The surface this antibody Fv covers is mostly helical, with a short strand and nearby loops along its edge, and it mixes charged side chains with hydrophobic ones. It belongs to a bacterial RNase H type-1 domain-containing protein.

The target sequence: MEKKAVKLFSDGACRGNPGPGGAGAVITDKADNILWEGKEYLGHCTNNIAEYKALILGLKGALAQEFNQLDVYLDSELLANQINGSYKVKNENLKILMQEVRGLLSSFQSVHVKHVLRCHNAQADKLANLAIDEHKG

The starting Fv: VH: QVQLVQSGAEVKKPGASVKVSCKASGYTFTDHYIHWVRQAPGQGLEWVGWIDPEDGDTFYAQKFRGRVTMTRDTSISTAYMELSRLRSDDTAVYYCAREKKTNWRYRWPYWGRGTLVTVSS VL: QAVLTQPPSVSGAPGQRVTISCTGSSSNSGGGPQVHWYQQLPGTAPKLLIYGNSNRASGVPDRFSGSKSGTSASLAITGLQAEDEADYYCQSFDTSLGAWVFGGGTQLTVL

In silico complex, binder last:
Amino acid sequence: MEKKAVKLFSDGACRGNPGPGGAGAVITDKADNILWEGKEYLGHCTNNIAEYKALILGLKGALAQEFNQLDVYLDSELLANQINGSYKVKNENLKILMQEVRGLLSSFQSVHVKHVLRCHNAQADKLANLAIDEHKG
Amino acid sequence: QVQLVQSGAEVKKPGASVKVSCKASGYTFTDHYIHWVRQAPGQGLEWVGWIDPEDGDTFYAQKFRGRVTMTRDTSISTAYMELSRLRSDDTAVYYCAREKKTNWRYRWPYWGRGTLVTVSS
Amino acid sequence: QAVLTQPPSVSGAPGQRVTISCTGSSSNSGGGPQVHWYQQLPGTAPKLLIYGNSNRASGVPDRFSGSKSGTSASLAITGLQAEDEADYYCQSFDTSLGAWVFGGGTQLTVL
């Protein structure tokens, strides 16, 4: 049975650049019911590393839930445009993470990646910050 | 029709360098990475690195850093791989393969036919 | 260090099903590395069969299928035919090495 298309939201948080980082990701159905949530403390990283790792967390979550049609929403314009090919990835560490992202994306039947305003990514942002806060607590 | 046409076989002595070419046609050359992969006789496949033809940016496997240089000429849609300080264990068929930057569904669907490089004294 | 281990050879009679395994070590929880499969006929360049664990490339018959469970991936060929006699390679990207890695290859013999 084909699963219906789902929405994936991801966000990375970093306390300083570089500093303690966290990843948050949420998967919802089209009606915005939460189907899956994930968070991860990233250790010391940059803002851009955190954004990439949050997307990786969400993509891995989607594969584990056996979803195969994704609308991906990111509040990082840089990451969205790098995935869509409009912006170049020059940093060596980000090139490696981009190859992992591309590998994960190749597992889905369809993927669309879109940039959204931060206010539309609040749940993923909350999870990313919670990952940092729980580690420090 | 997508094609990757590679240069002919080469015989080199140890210590020399070799430069293999890969001429692309049937697509927009700057929209795809070019990967280089080698295969020693009777052995498996080994990734060497890639080049972005748009700006010449490269990424090499650790084993080859310091000995490999990848370049391109966008005016003739051709990628090059040069390997220096050749050893007998560099004897292999060297393939180019393309990867579309924006289409994640097909990893490396198109490969050149390979260039045999033989390193012998 | 990513090592993709394949059996060196497998065999089957025409019409049979064969499977080729590709086993890596993985520290990742969840999906692990994505595995791609290539066929190499004698004297030719590799041809993409399967990408992203289970998706068939264009023009590949549905008797070829891929799957992945944990750190192990599998290529299955049903209805085995003489022209399937080839070497088969799995491939994945190893983020810790920053490198594409191929398995050692599996020689398929059709009896």

Binder residues are labelled VH or VL, and unlabelled residues belong to the target. Numbering is sequential along each chain. All structures and outcomes here are computational predictions, and none has been checked by experiment.

Each variant is compared with the baseline, the best design up to that point. The first carries VL G98V in CDR-L3 and is predicted to bind worse. The glycine only grazes I96. With valine, the Fv cannot be placed reliably on the target, so there are no new contacts to explain the loss. Glycine stays.

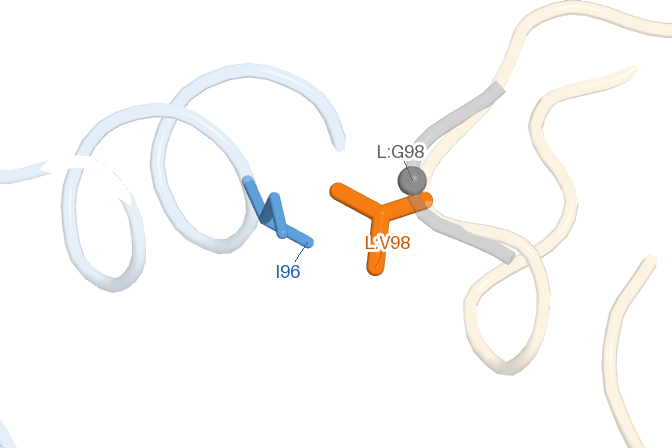
VL G98V near I96, with the variant laid onto the earlier pose, the old side chain in gray, the new one in orange and target residues in blue. In every panel, a dashed line is a polar contact in that particular model; only those that persist from model to model count as bonds in the text.

With VL P33L in CDR-L1, the modelled interaction gets stronger. Neither residue makes a steady contact with the target, but the Fv shifts. VH W50 gains a hydrogen bond to Q99 and rests against R102, while VH F59 leaves E92 and I96. Removing proline's backbone constraint may let the loop, and the Fv with it, settle differently. This becomes the baseline.

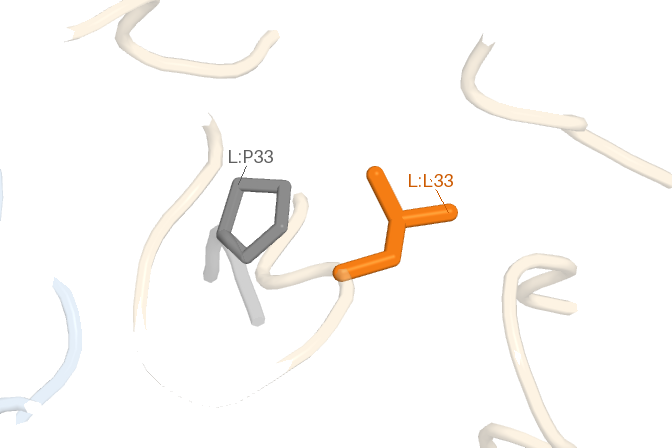
VL P33L, with the old binder laid onto the new pose and no target residue close enough to draw.

VL G98V is tried again on this background, and now it outperforms in silico. The glycine here makes a backbone hydrogen bond to Q99, whereas valine lays its small hydrophobic side chain against I96 and Q99. The reversal suggests that the shifted pose gives valine a place to sit. It is kept.

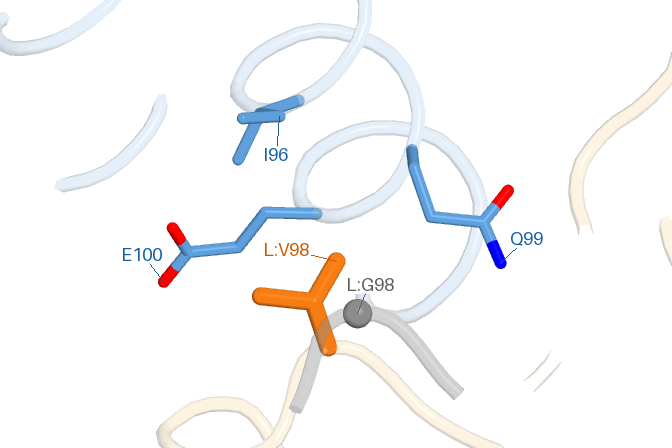
VL G98V beside I96, Q99 and E100.

VL F93L, also in CDR-L3, is predicted to bind far more weakly. Phenylalanine lies across Q99, E100 and G103, while the leucine variant has no dependable pose. A glycine leaves a flat patch on a helix, which an aromatic ring probably covers better than a shorter, branched side chain. The baseline is unchanged.

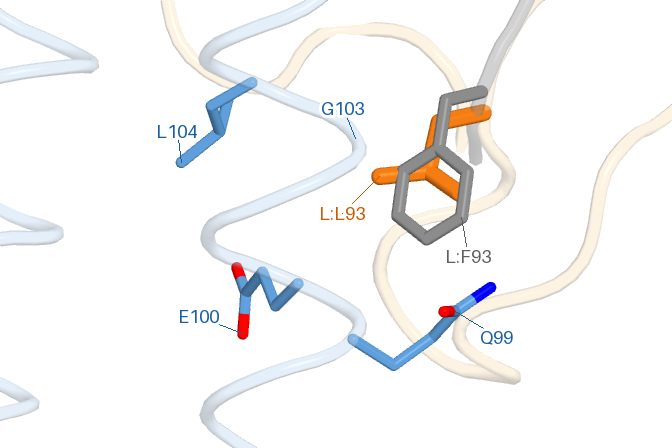
VL F93L with Q99, E100, G103 and L104.

Combining VL G30R, VL H36T and VL S54N has a strongly negative predicted effect. In the baseline, VL H36 hydrogen-bonds to S106 and sits against S106 and S107. VL G30 only brushes K60 and L63, as VL S54 does K3. Losing the histidine is a plausible cause, but the variant's placement is uncertain and the three mutations cannot be separated. All are dropped.

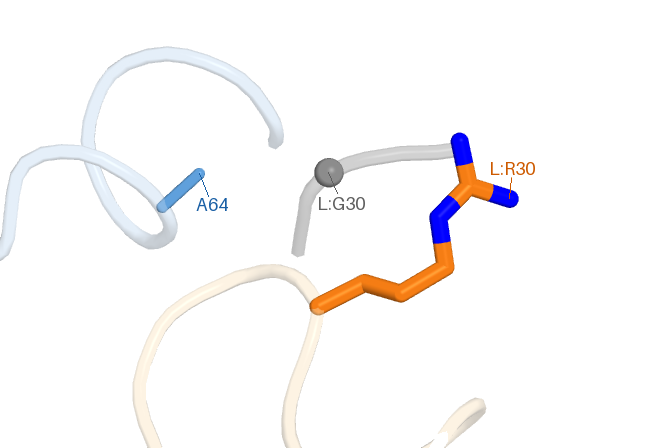
VL G30R near A64.

VL V98H leaves predicted binding about the same. Histidine still touches I96 and trades valine's packing against Q99 for a backbone hydrogen bond to it. The two arrangements appear roughly equivalent, and valine remains.

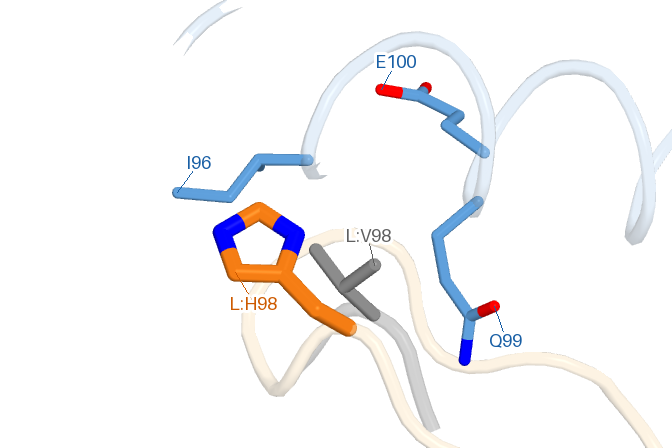
VL V98H beside I96, Q99 and E100.

Nearby in CDR-L3, VL T95N underperforms in silico by a wide margin. Threonine touches both E100 and L104, but asparagine keeps only E100. Elsewhere, VL Y51 loses contact with Q109, and VH R105 gains a hydrogen bond to that residue's backbone. Threonine's methyl group likely suits the hydrophobic L104 better than an amide does. Threonine stays.

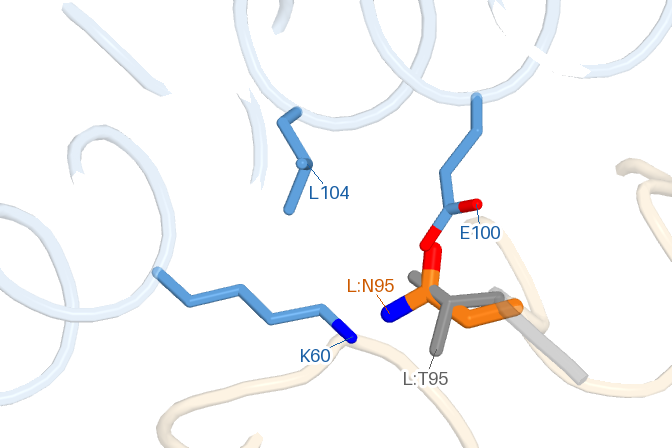
VL T95N with K60, E100 and L104.

In CDR-H3, VH W104Y makes little difference to the modelled interaction. Tryptophan rests on L105 and V111 and hydrogen-bonds to the V111 backbone. Tyrosine reaches I83, N84, V111, H112 and V113, with a hydrogen bond to N84. Touching more residues does not by itself improve a design, and the baseline keeps tryptophan.

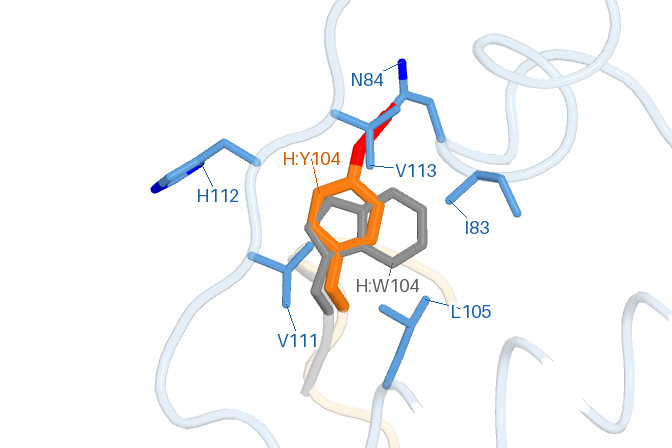
VH W104Y among I83, N84, L105, V111, H112 and V113.

A variant with VH Y33K, VL S54E and VL V98W is predicted to bind much worse. Beforehand, VH Y33 leans on R102, VL S54 skims K3, and VL V98 sits against I96 and Q99. Afterwards, no trustworthy pose emerges. Tryptophan may be too bulky for a site that accepts valine or histidine, though the other mutations could contribute. None is carried forward.

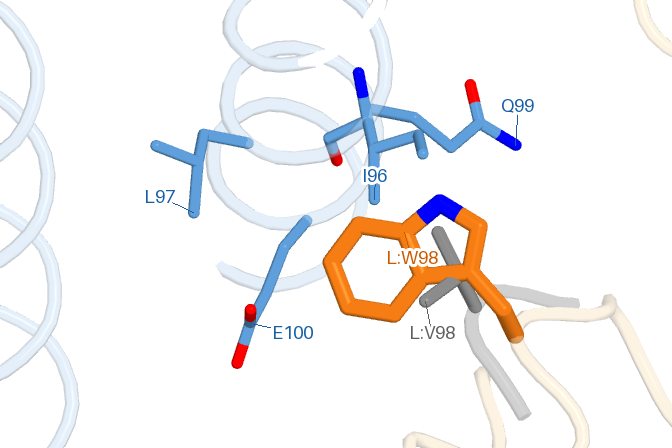
VL V98W near I96, L97, Q99 and E100, with the variant laid onto the earlier pose.

For VH W104F, VH Y106I and VL Q34N together, the predicted effect is positive. The pose shifts, and phenylalanine lies along Q109, S110 and V111, without tryptophan's hydrogen bond. Isoleucine keeps the tyrosine's contact with S106 but gives up R102 and L105. Asparagine loses glutamine's reach to L63 and adds a backbone hydrogen bond with S107.

VL L33 now meets L63 and L104, while VH Y33 comes off R102 and VL H36 loses its bond to S106. The gain may come from this overall reseating, and no single mutation can claim it. All three enter the baseline.

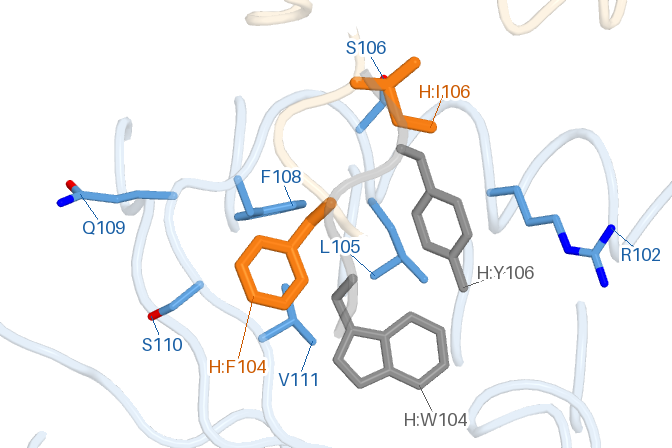
VH W104F and VH Y106I with R102, L105, S106 and the stretch from F108 to V111.

Pairing VH F104Y with VL N34P makes the modelled interaction much weaker. Tyrosine holds on to V111 but exchanges Q109 and S110 for L105. Proline still touches S107 but loses the backbone hydrogen bond, and VL W100 parts from S106. A new salt bridge from VH E99 to R102 does not make up the difference. Since tyrosine was tolerated earlier, the likelier cause is proline, which stiffens the backbone and has no NH to donate. The pair is discarded.

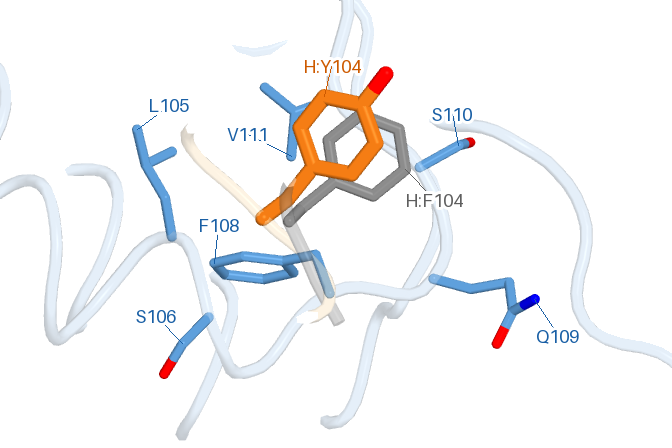
VH F104Y with L105, S106 and the stretch from F108 to V111.

VL S29I in CDR-L1 is predicted to bind more tightly. Neither serine nor isoleucine touches the target consistently, so the contacts do not explain the gain. Isoleucine is carried forward.

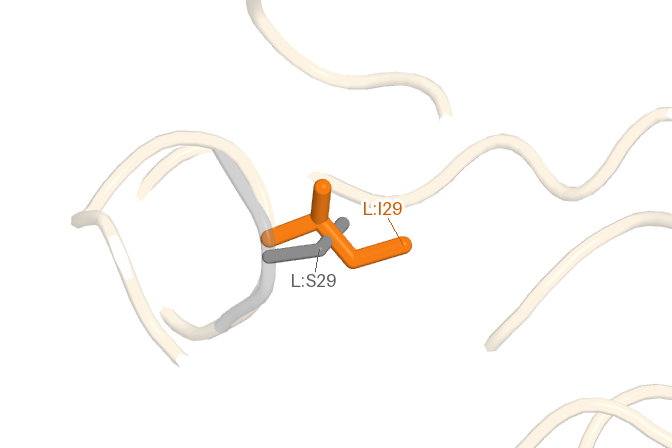
VL S29I, with no target residue near enough to show.

The combination of VH Y33K and VL N34V outperforms the baseline in silico. Valine preserves both asparagine's packing and its backbone hydrogen bond at S107. Lysine replaces a tyrosine that hardly reaches R102 and puts a positive charge near that arginine, which would normally be unfavorable.

Meanwhile, VH F104 leaves Q109 for the hydrophobic I83 and L105, VH N103 gains a hydrogen bond to the V111 backbone, and VL L33 loses L63. A better-seated CDR-H3 may outweigh the repulsion, though neither mutation is tested alone. Both are kept.

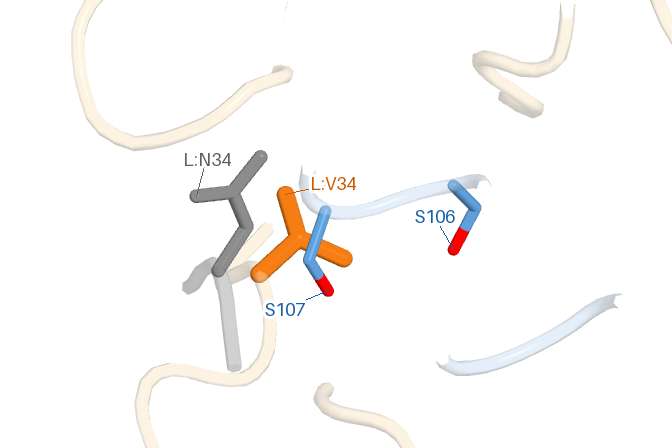
VL N34V beside S106 and S107.

VH N103D in CDR-H3 has a roughly neutral predicted effect. Asparagine touches S110 and bonds to the V111 backbone, while aspartate makes no lasting contact. Those interactions apparently add little on their own. The baseline retains asparagine.

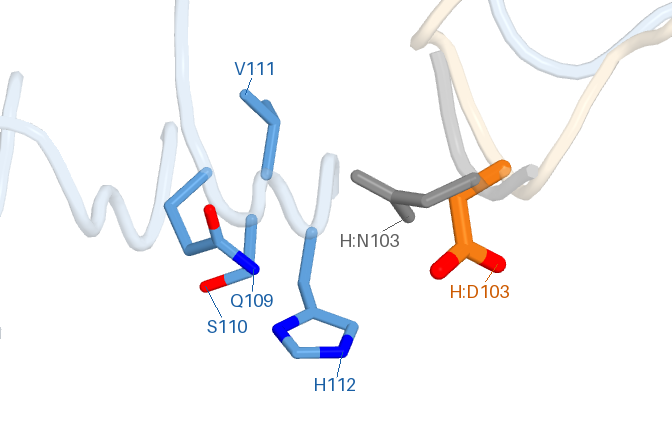
VH N103D near Q109, S110, V111 and H112.

The best design of the series carries VH Y33K, W104F and Y106I, along with VL S29I, P33L, Q34V and G98V. It is predicted to bind far better than the start, and its interface is modelled with confidence.

Its sequence: VH: QVQLVQSGAEVKKPGASVKVSCKASGYTFTDHKIHWVRQAPGQGLEWVGWIDPEDGDTFYAQKFRGRVTMTRDTSISTAYMELSRLRSDDTAVYYCAREKKTNFRIRWPYWGRGTLVTVSS VL: QAVLTQPPSVSGAPGQRVTISCTGSSSNIGGGLVVHWYQQLPGTAPKLLIYGNSNRASGVPDRFSGSKSGTSASLAITGLQAEDEADYYCQSFDTSLVAWVFGGGTQLTVL

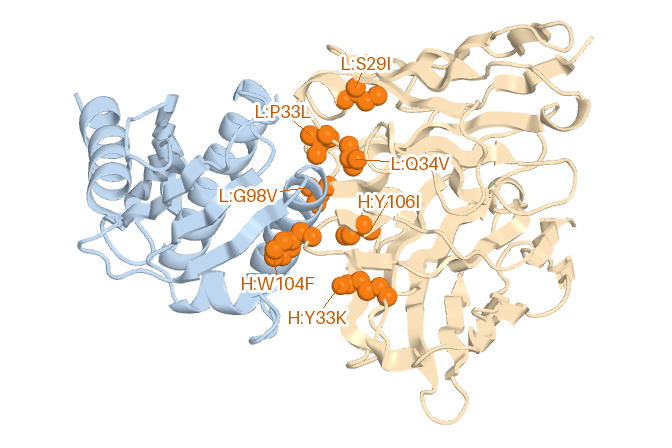
The whole final complex, with the target in pale blue, the binder in pale orange and side chains that differ from the start as orange spheres.

Against this target, the predictions favor close packing of CDR-L3 along the helix from I96 to L104. That means an aromatic ring at VL 93 over G103, threonine at VL 95 against E100 and L104, and, once VL 33 is leucine, valine or histidine at VL 98 beside I96. In CDR-L1, that leucine meets L104, and VL 34 does well with a compact residue that keeps the backbone hydrogen bond with S107.

On the VH side, position 104 takes an aromatic ring, with phenylalanine covering I83, L105, V111 and V113 in the best design. Acidic VH E54, D55 and D57 pair with K88 and K95, although no variant tests them.

The clearest things to avoid are leucine at VL 93 and asparagine at VL 95. Proline at VL 34, tryptophan at VL 98 and threonine at VL 36 are also suspect, though each appears only alongside other mutations.